# A nanobody against a Bacteroidota thiol peroxidase

The nanobody covers a patch of a Bacteroidota thiol peroxidase made of short strands, one end of a helix and several loops. This surface mixes nonpolar side chains with exposed backbone and some polar and charged groups. Everything said here about binding, structures and outcomes alike, comes from computational prediction rather than measurement.

Target sequence: MNKKNKHQLLCTTLVLAASCFSITNGAFAQGKTAVNQSTKANKTAHMEETNGTTITLGGNTIHTVGKLPAVGTQVKDFTLTAVDLKEKTFSDYKGKYVIMNIFPSVNTGICSKSVRKFNEEAASLKNTTVLCISKDLPFAQKEFCGAQGIDHVVMLSDFRNDFGNTYGVQIKDGPMKGLLSRAVIVVDPEGKIVYEQQVPEIGQEPDYTAAKAAIK

Starting nanobody sequence: EVQLVESGGGVVQPGGSLRLSCAASGFIDDFTIMYWYRQAAGIERELIASIFFEDNADYADSVKGRFTISRDNSENTMYLQMNSLRAEDTGLYYCVKQDILDILSVRGRGIKHWGQGTLVTVSS

The two are predicted to dock like this:
């Protein structure tokens, strides 16, 4: 595996105001520094393979190994492991809209909430498959789904695969190094990426409304 | 309940130095994020420094190069070395603790444990 896991460039650290937290951050103080993520500029058109994305964990800077594939491009091939230990590729889901809900682990509150939210909403989405993707072992994913009544989404594991590097979402440093960051990608039935979000703070929920709106 | 006790505040002349300490009653380790906040009279609290996994530190621009955060996990203590102090550094300095796993928890996200603060006055 040839990973271009270079130092991450900070376009501008989110200053608080970044240096400032605040009472105005009451709603934001849910584990994050208020303003640090809003000015992340993508300064390079072709540098994403050598630079990760700057994100935060409780407002503290960490980095991914790369960047999400651009909206408007074709989905990259991937291989992931299903709960029955068999491997899946994107072609197994082609012909449908695909939501990729990417997160660190089902055993954490925000991650489990995102899986339940997409599971609930998947019942009302036409011609759509939701893939919930993490580094959890397939055994843990199966137990989680059984315990939580999760039956409208597909759990896929990157525990032995390379999705996190291919999609640039794996965490490169900090105490969660090696897990997947939080991101959402929506792919149309022809395999084109139509929406993406790299969630700037690991403790934040993804934008469920924007992801759904990308489905026609 | 975690308790945090700051010390080392005082009155100092511009250009002087102070070292703040924060003693934690609970365990701190690499999976604990420790912060220093400050609050000047009449304004909102400002995050000025944090120390994170493997002692990685982040600083507000207003203190970068002058302040150094550190910790001794075996003593459950965090420090803030403040050099080249300026009048605008005057304020109440708070020690704050957050466990990394709480950031991912719906119940625990946003839970931070705050000390009572120690006063720093920079005046001629």
């Amino acid at each position: 595996m040839n990973k271009k896991n270079k130092h991450q460039l900070l376009c501008t650290t989110l200053v608080l105001a970044a240096s400032c937290f605040s009472i105005t951050n009451g709603a934001f103080a849910q584990g994050k520094t208020a303003v640090n993520q809003s000015t992340k500029a993508n300064k390079t058109a072709h540098m994403e393979e050598t630079n990760g994305t700057t994100i935060t964990l409780g407002g503290n800077t960490i980095h991914t190994v790369g960047k999400l594939p651009a909206v408007g491009t074709q989905v990259k091939d991937f291989t992931l492991t299903a709960v029955d230990l068999k491997e899946k590729t994107f072609s197994d889901y082609k012909g449908k809209y695909v939501i990729m809900n990417i997160f660190p682990s089902v055993n954490t509150g925000i991650c489990s909430k995102s899986v339940r939210k997409f599971n609930e909403e998947a019942a009302s989405l036409k011609n759509t498959t939701v893939l919930c993707i993490s580094k959890d072992l397939p055994f843990a994913q199966k137990e989680f789904c059984g315990a939580q009544g999760i039956d409208h989404v597909v759990m896929l594991s990157d525990f032995r695969n390379d999705f996190g590097n291919t999609y640039g979402v794996q965490i490169k440093d900090g105490p969660m190094k090696g897990l997947l960051s939080r991101a959402v990608i929506v792919v149309d039935p022809e395999g084109k990426i139509v929406y993406e979000q790299q969630v700037p703070e690991i403790g934040q929920e993804p934008d469920y409304t924007a992801a759904k709106a990308a489905i026609k | 309940e975690v308790q945090l006790v700051e010390s080392g505040g005082g009155v100092v002349q511009p250009g002087g130095s102070l070292r703040l300490s924060c003693a934690a009653s609970g365990f701190i380790d690499d999976f604990t994020i420790m912060y220093w906040y400050r609050q000047a009279a009449g304004i909102e609290r400002e995050l000025i420094a944090s120390i994170f996994f493997e002692d990685n530190a982040d600083y507000a621009d207003s203190v970068k190069g002058r302040f150094t955060i550190s910790r001794d996990n075996s003593e459950n203590t965090m420090y803030l070395q403040m050099n080249s102090l300026r009048a605008e550094d005057t304020g109440l300095y708070y020690c704050v603790k957050q466990d990394i796993l709480d950031i991912l928890s719906v119940r625990g996200r946003g839970i931070k444990h705050w000390g009572q603060g120690t006063l720093v006055t920079v005046s001629s």

Residues are numbered sequentially along each chain, not by an antibody scheme. Each design makes one edit to the best design so far, in or beside the binding loops CDR1, CDR2 and CDR3.

## The target's strands

Q: What does I100Y, in the binder's CDR3, do to the starting design?

A: The design ranks worse. Binder I100 rests against target L57 and P175, whereas the tyrosine variant cannot be placed reliably on the target. A long ring with a polar tip probably fits this nonpolar spot less well than compact isoleucine. I100 stays.

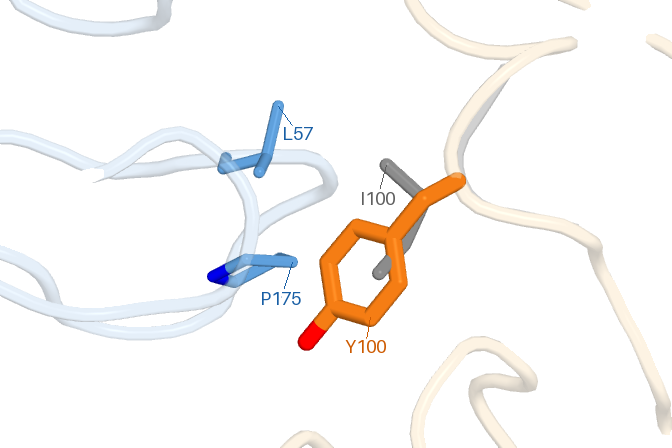
I100Y beside target L57 and P175, with the old side chain in gray, the new one in orange and target residues in blue. Dashes in these pictures mark polar contacts in a single prediction; the description keeps to bonds found in a majority of the models.

Q: How does S50L in CDR2 fare?

A: It is predicted to be harmful. Binder S50 forms a hydrogen bond with target N60, and with leucine no dependable pose emerges. Leucine is bulkier and has no hydroxyl to offer the asparagine, and either difference could be responsible. S50 is kept.

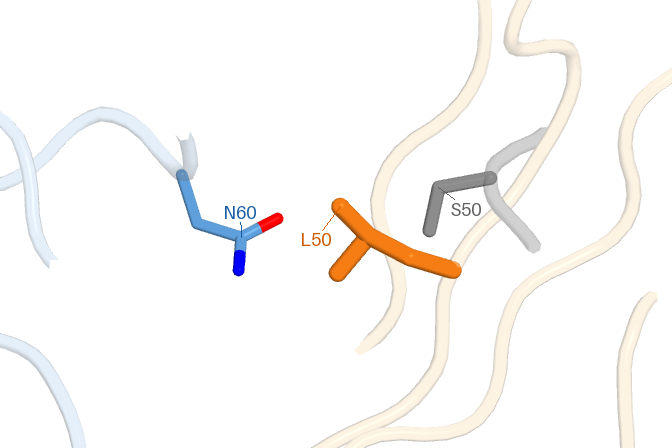
S50L shown with target N60.

## CDR3 and the target's helix

Q: What follows from L104N in CDR3?

A: This design ranks far worse. Binder L104 nestles among target T108, M176 and I202, while its backbone hydrogen-bonds to that of target G109 and I110. The variant has no trustworthy pose. Asparagine has the same backbone groups, which suggests that the nonpolar side chain is what seats this stretch of the loop. L104 remains.

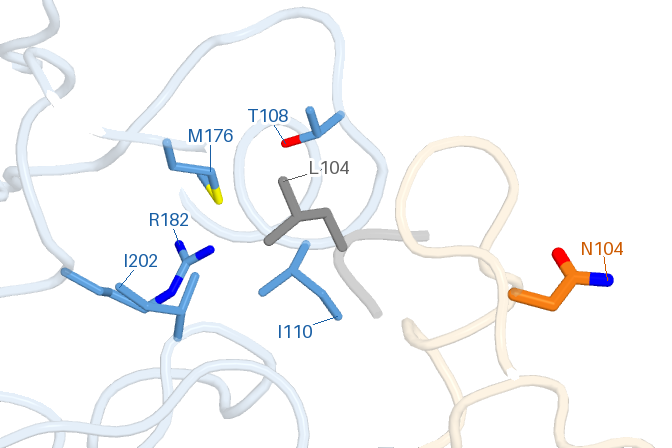
L104N laid onto the earlier design's pose, among target T108, I110, M176, R182 and I202.

Q: What is the effect of V106D, further along CDR3?

A: The modelled interface improves. Binder V106 touches target G109, I110 and K113; aspartate, in a shifted pose, touches only G109. An acid near K113 might look attractive, but this model shows no salt bridge between them. Removing valine's branched shape may instead let the loop settle against the helix. V106D is carried forward.

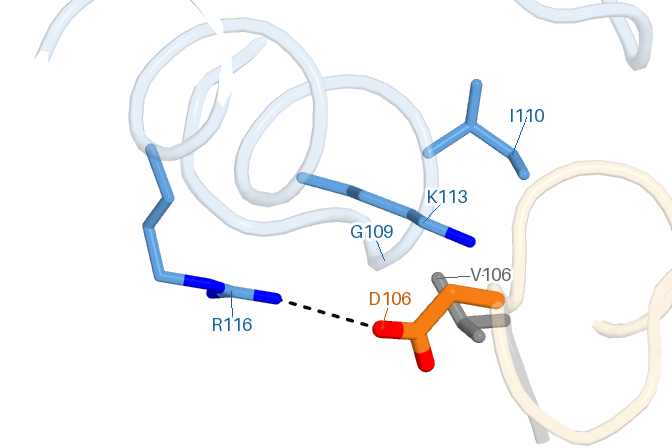
V106D next to target G109, I110, K113 and R116.

Q: With D106 in place, what does the CDR3 edit R109Y do?

A: It is predicted to be neutral. Binder R109 leans on target I110, while tyrosine lies against target E201, G203 and Q204 as the pose moves. One set of contacts seems to serve about as well as the other, so R109 stays.

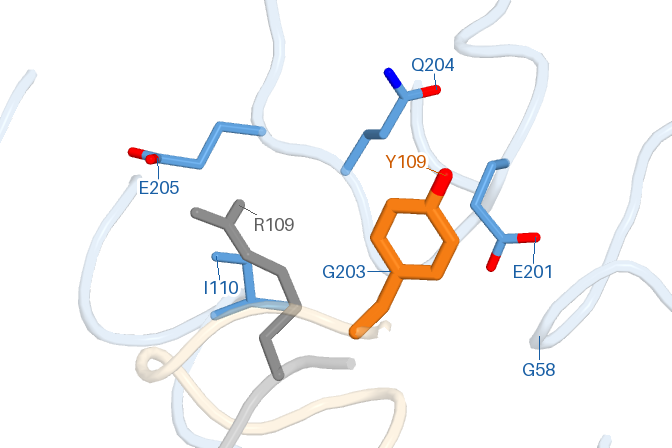
R109Y with target G58, I110, E201, G203, Q204 and E205.

## Across the strands and helix

Q: How does Y35L in CDR1 compare with the best design so far?

A: It ranks about the same. Binder Y35 hydrogen-bonds to the backbone of target G58, whereas leucine only grazes target N60. The pose shifts, and binder F31, I33 and F53 lose their contacts with target P175, N60 and G174, respectively. Binder Q98 gains hydrogen bonds to the G58 backbone and N60, which may compensate. Y35 is retained.

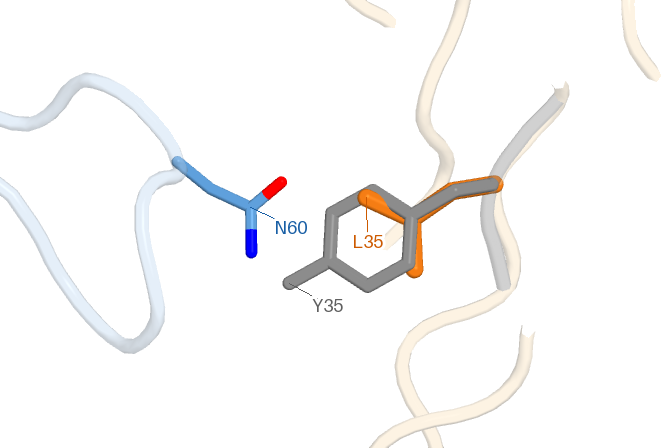
Y35L near target N60, with the old binder laid onto the new pose.

Q: What happens with D106A in CDR3?

A: The edit is predicted to be harmless. Alanine sits against target G109 just as aspartate does. The negative charge therefore appears dispensable, supporting the idea that the earlier gain comes from removing valine. With no advantage to alanine, D106 stays.

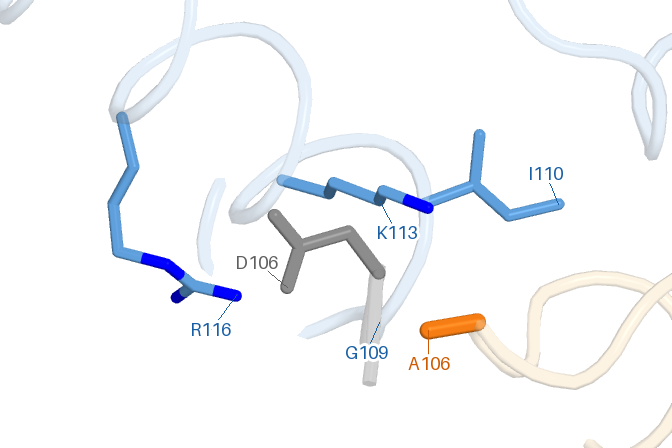
D106A beside target G109, I110, K113 and R116.

Q: Where does F52D in CDR2 rank?

A: It ranks far worse. Binder F52 spans target N60, I62 and P175, linking a strand to a neighbouring loop, and the aspartate variant finds no convincing placement. A short, charged side chain probably cannot cover this largely nonpolar surface and is costly to remove from water. The edit is dropped.

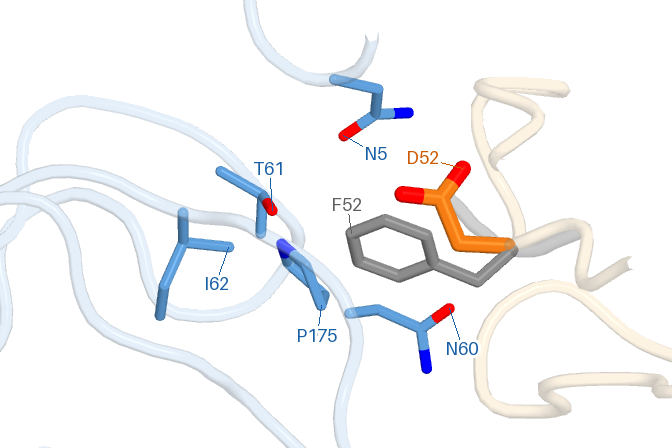
F52D laid onto the earlier design's pose, with target N5, N60, T61, I62 and P175.

Q: What does R109S in CDR3 change?

A: The ranking is essentially unchanged. Arginine's contact with target I110 disappears, the pose shifts, and serine finds no lasting partner. Together with the tyrosine result, this suggests that binder position 109 needs neither charge nor bulk. R109 is left in place.

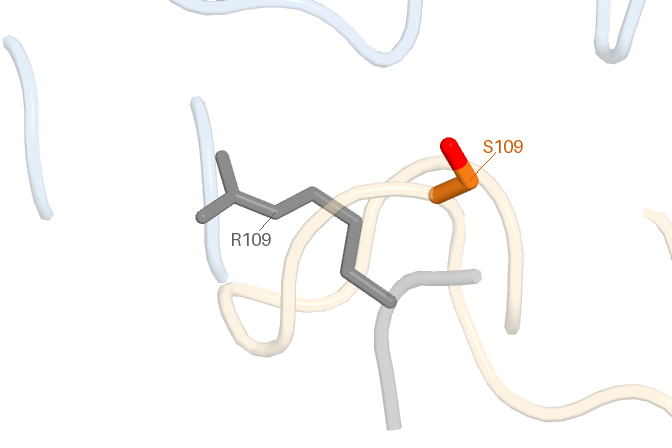
R109S with the old binder laid onto the new pose and no target residue close enough to draw.

## The loop around target P175

Q: How does the design respond to F31G in CDR1?

A: The modelled interaction is about as strong as before. Binder F31 lies against target P175, while glycine makes no consistent contact in the altered pose. Losing an entire ring at no apparent cost implies that this contact contributes little. F31 stays, since glycine brings no gain.

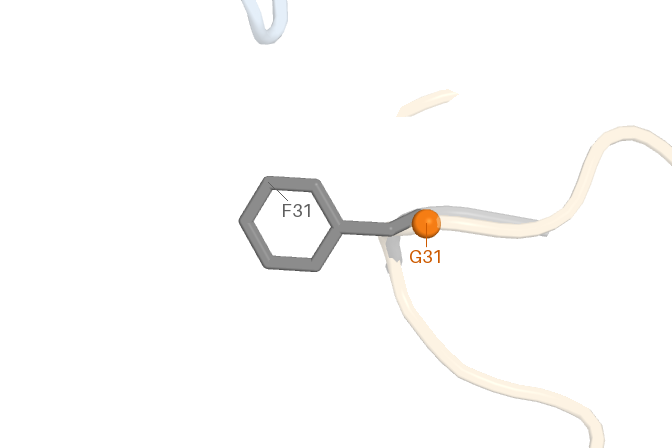
F31G with the old binder laid onto the new pose; no target residue is near enough to appear.

Q: And F53S in CDR2?

A: It is predicted to be beneficial. Binder F53 touches target G174 and P175, whereas serine has no steady partner. As the binder repositions, its S50 settles against target N60 and its D58 gains a hydrogen bond to target T61. Meanwhile binder F31 leaves target P175 and binder F52 leaves target I62. The ring may have been hindering a better fit along the strand. F53S joins V106D in the best design so far.

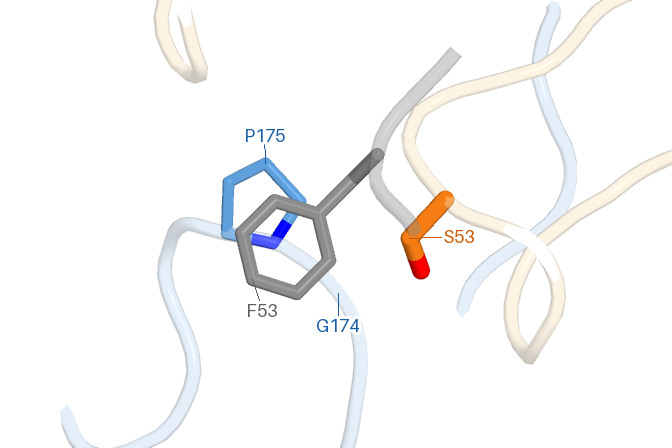
F53S beside target G174 and P175.

## The CDR3 and CDR2 contacts

Q: What comes of I103L in CDR3?

A: The modelled interface deteriorates. Binder I103 contacts target L57 and G58; leucine keeps both and also reaches target G203. Binder R109 now touches target I110, and binder D106 forms a salt bridge with target K113 but comes close to the like-charged target E205. Binder S50 also stops resting against target N60. The repulsion and lost packing may outweigh the additions, although the contacts do not settle this. I103 is kept.

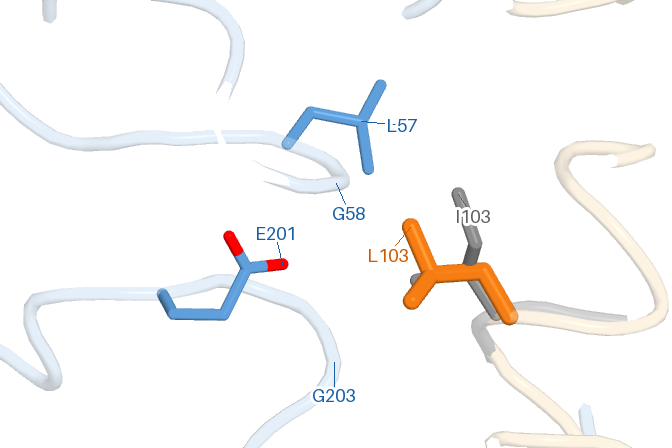
I103L with target L57, G58, E201 and G203, the old binder laid onto the new pose.

Q: How does D106T in CDR3 fare?

A: It is predicted to be deleterious. In the best design so far, binder D106 touches target G109 and K113. Threonine adds target I110, recreating valine's contacts. Both threonine and valine branch at the beta carbon, next to the backbone, while aspartate and alanine do not. Crowding of the helix by that branch would fit all four residues. D106 stays.

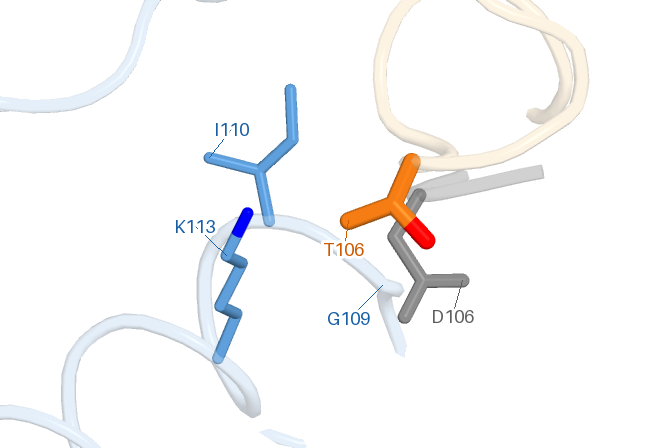
D106T with target G109, I110 and K113, the old binder laid onto the new pose.

Q: What is the result of S53A in CDR2?

A: The design ranks worse. Neither residue keeps up a contact with the target, so direct contacts do not explain the result. The pose moves: binder Y35 gains a hydrogen bond to target N60, but binder S50 loses its packing there and binder D58 its hydrogen bond to target T61. Since serine outranks both alanine and phenylalanine, a small polar group may help indirectly. S53 is retained.

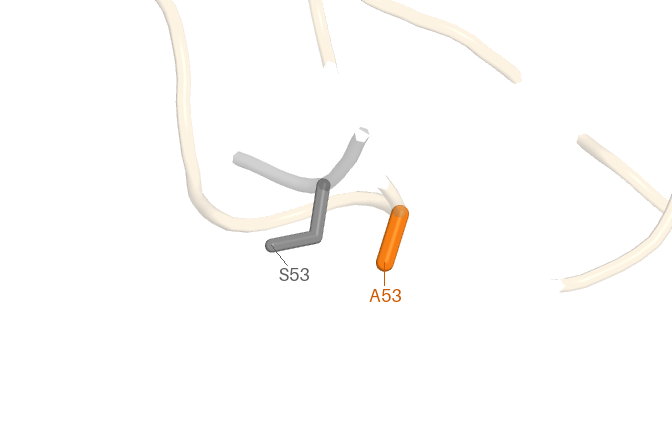
S53A with the old binder laid onto the new pose and no target residue within drawing range.

Q: What does F52M in CDR2 do?

A: The modelled interaction gets stronger. At this stage binder F52 contacts target L57, N60 and P175; methionine, in a shifted pose, trades L57 for I62. Binder Y35 switches its hydrogen bond from the target G58 backbone to N60, and binder S50 loses its packing against N60. Unlike aspartate, methionine keeps the position nonpolar, and its flexible chain may follow the surface better than a rigid ring. F52M is carried forward.

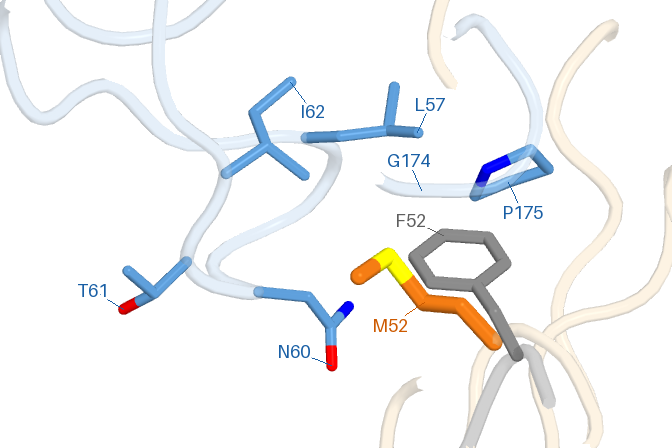
F52M among target L57, N60, T61, I62, G174 and P175, the old binder laid onto the new pose.

## The whole interface

The best design overall combines F52M, F53S and V106D. It ranks far better than the start, and its interface is predicted with confidence.

Final nanobody sequence: EVQLVESGGGVVQPGGSLRLSCAASGFIDDFTIMYWYRQAAGIERELIASIMSEDNADYADSVKGRFTISRDNSENTMYLQMNSLRAEDTGLYYCVKQDILDILSDRGRGIKHWGQGTLVTVSS

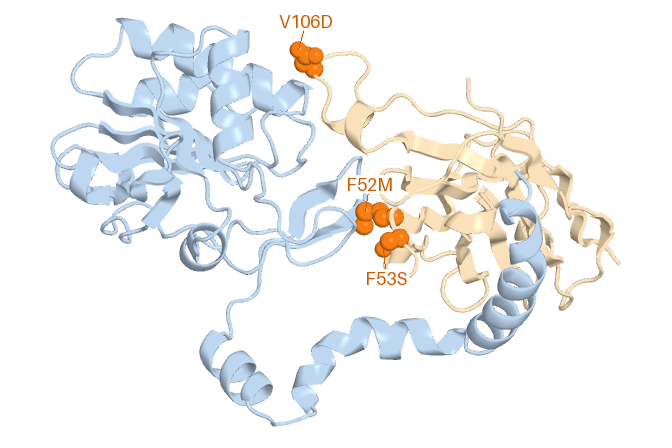
The whole final complex, with the target in pale blue, the binder in pale orange and side chains that differ from the start as orange spheres.

The predictions favor a binder built around nonpolar contacts. Binder L104 sits against target T108, M176 and I202, with its backbone bonded to the helix. Binder I100 covers target L57 and P175, and binder I103 covers target L57 and G58. At binder position 52, methionine is preferred over phenylalanine, and it meets target N60, I62 and P175.

Around these, the models favor polar partners for target N60, supplied by binder S50 and Y35, although position 35 tolerates leucine in an earlier design. They also favor serine at binder position 53 and a small residue without beta branching, aspartate or alanine, at 106. Binder positions 31 and 109 appear permissive.

The predictions argue most strongly against asparagine at binder position 104 and aspartate at 52. They also disfavor tyrosine at 100, leucine at 50 or 103, phenylalanine or alanine at 53, and valine or threonine at 106. On this surface, they favor side chains of suitable shape and polarity over those that simply touch more of the target.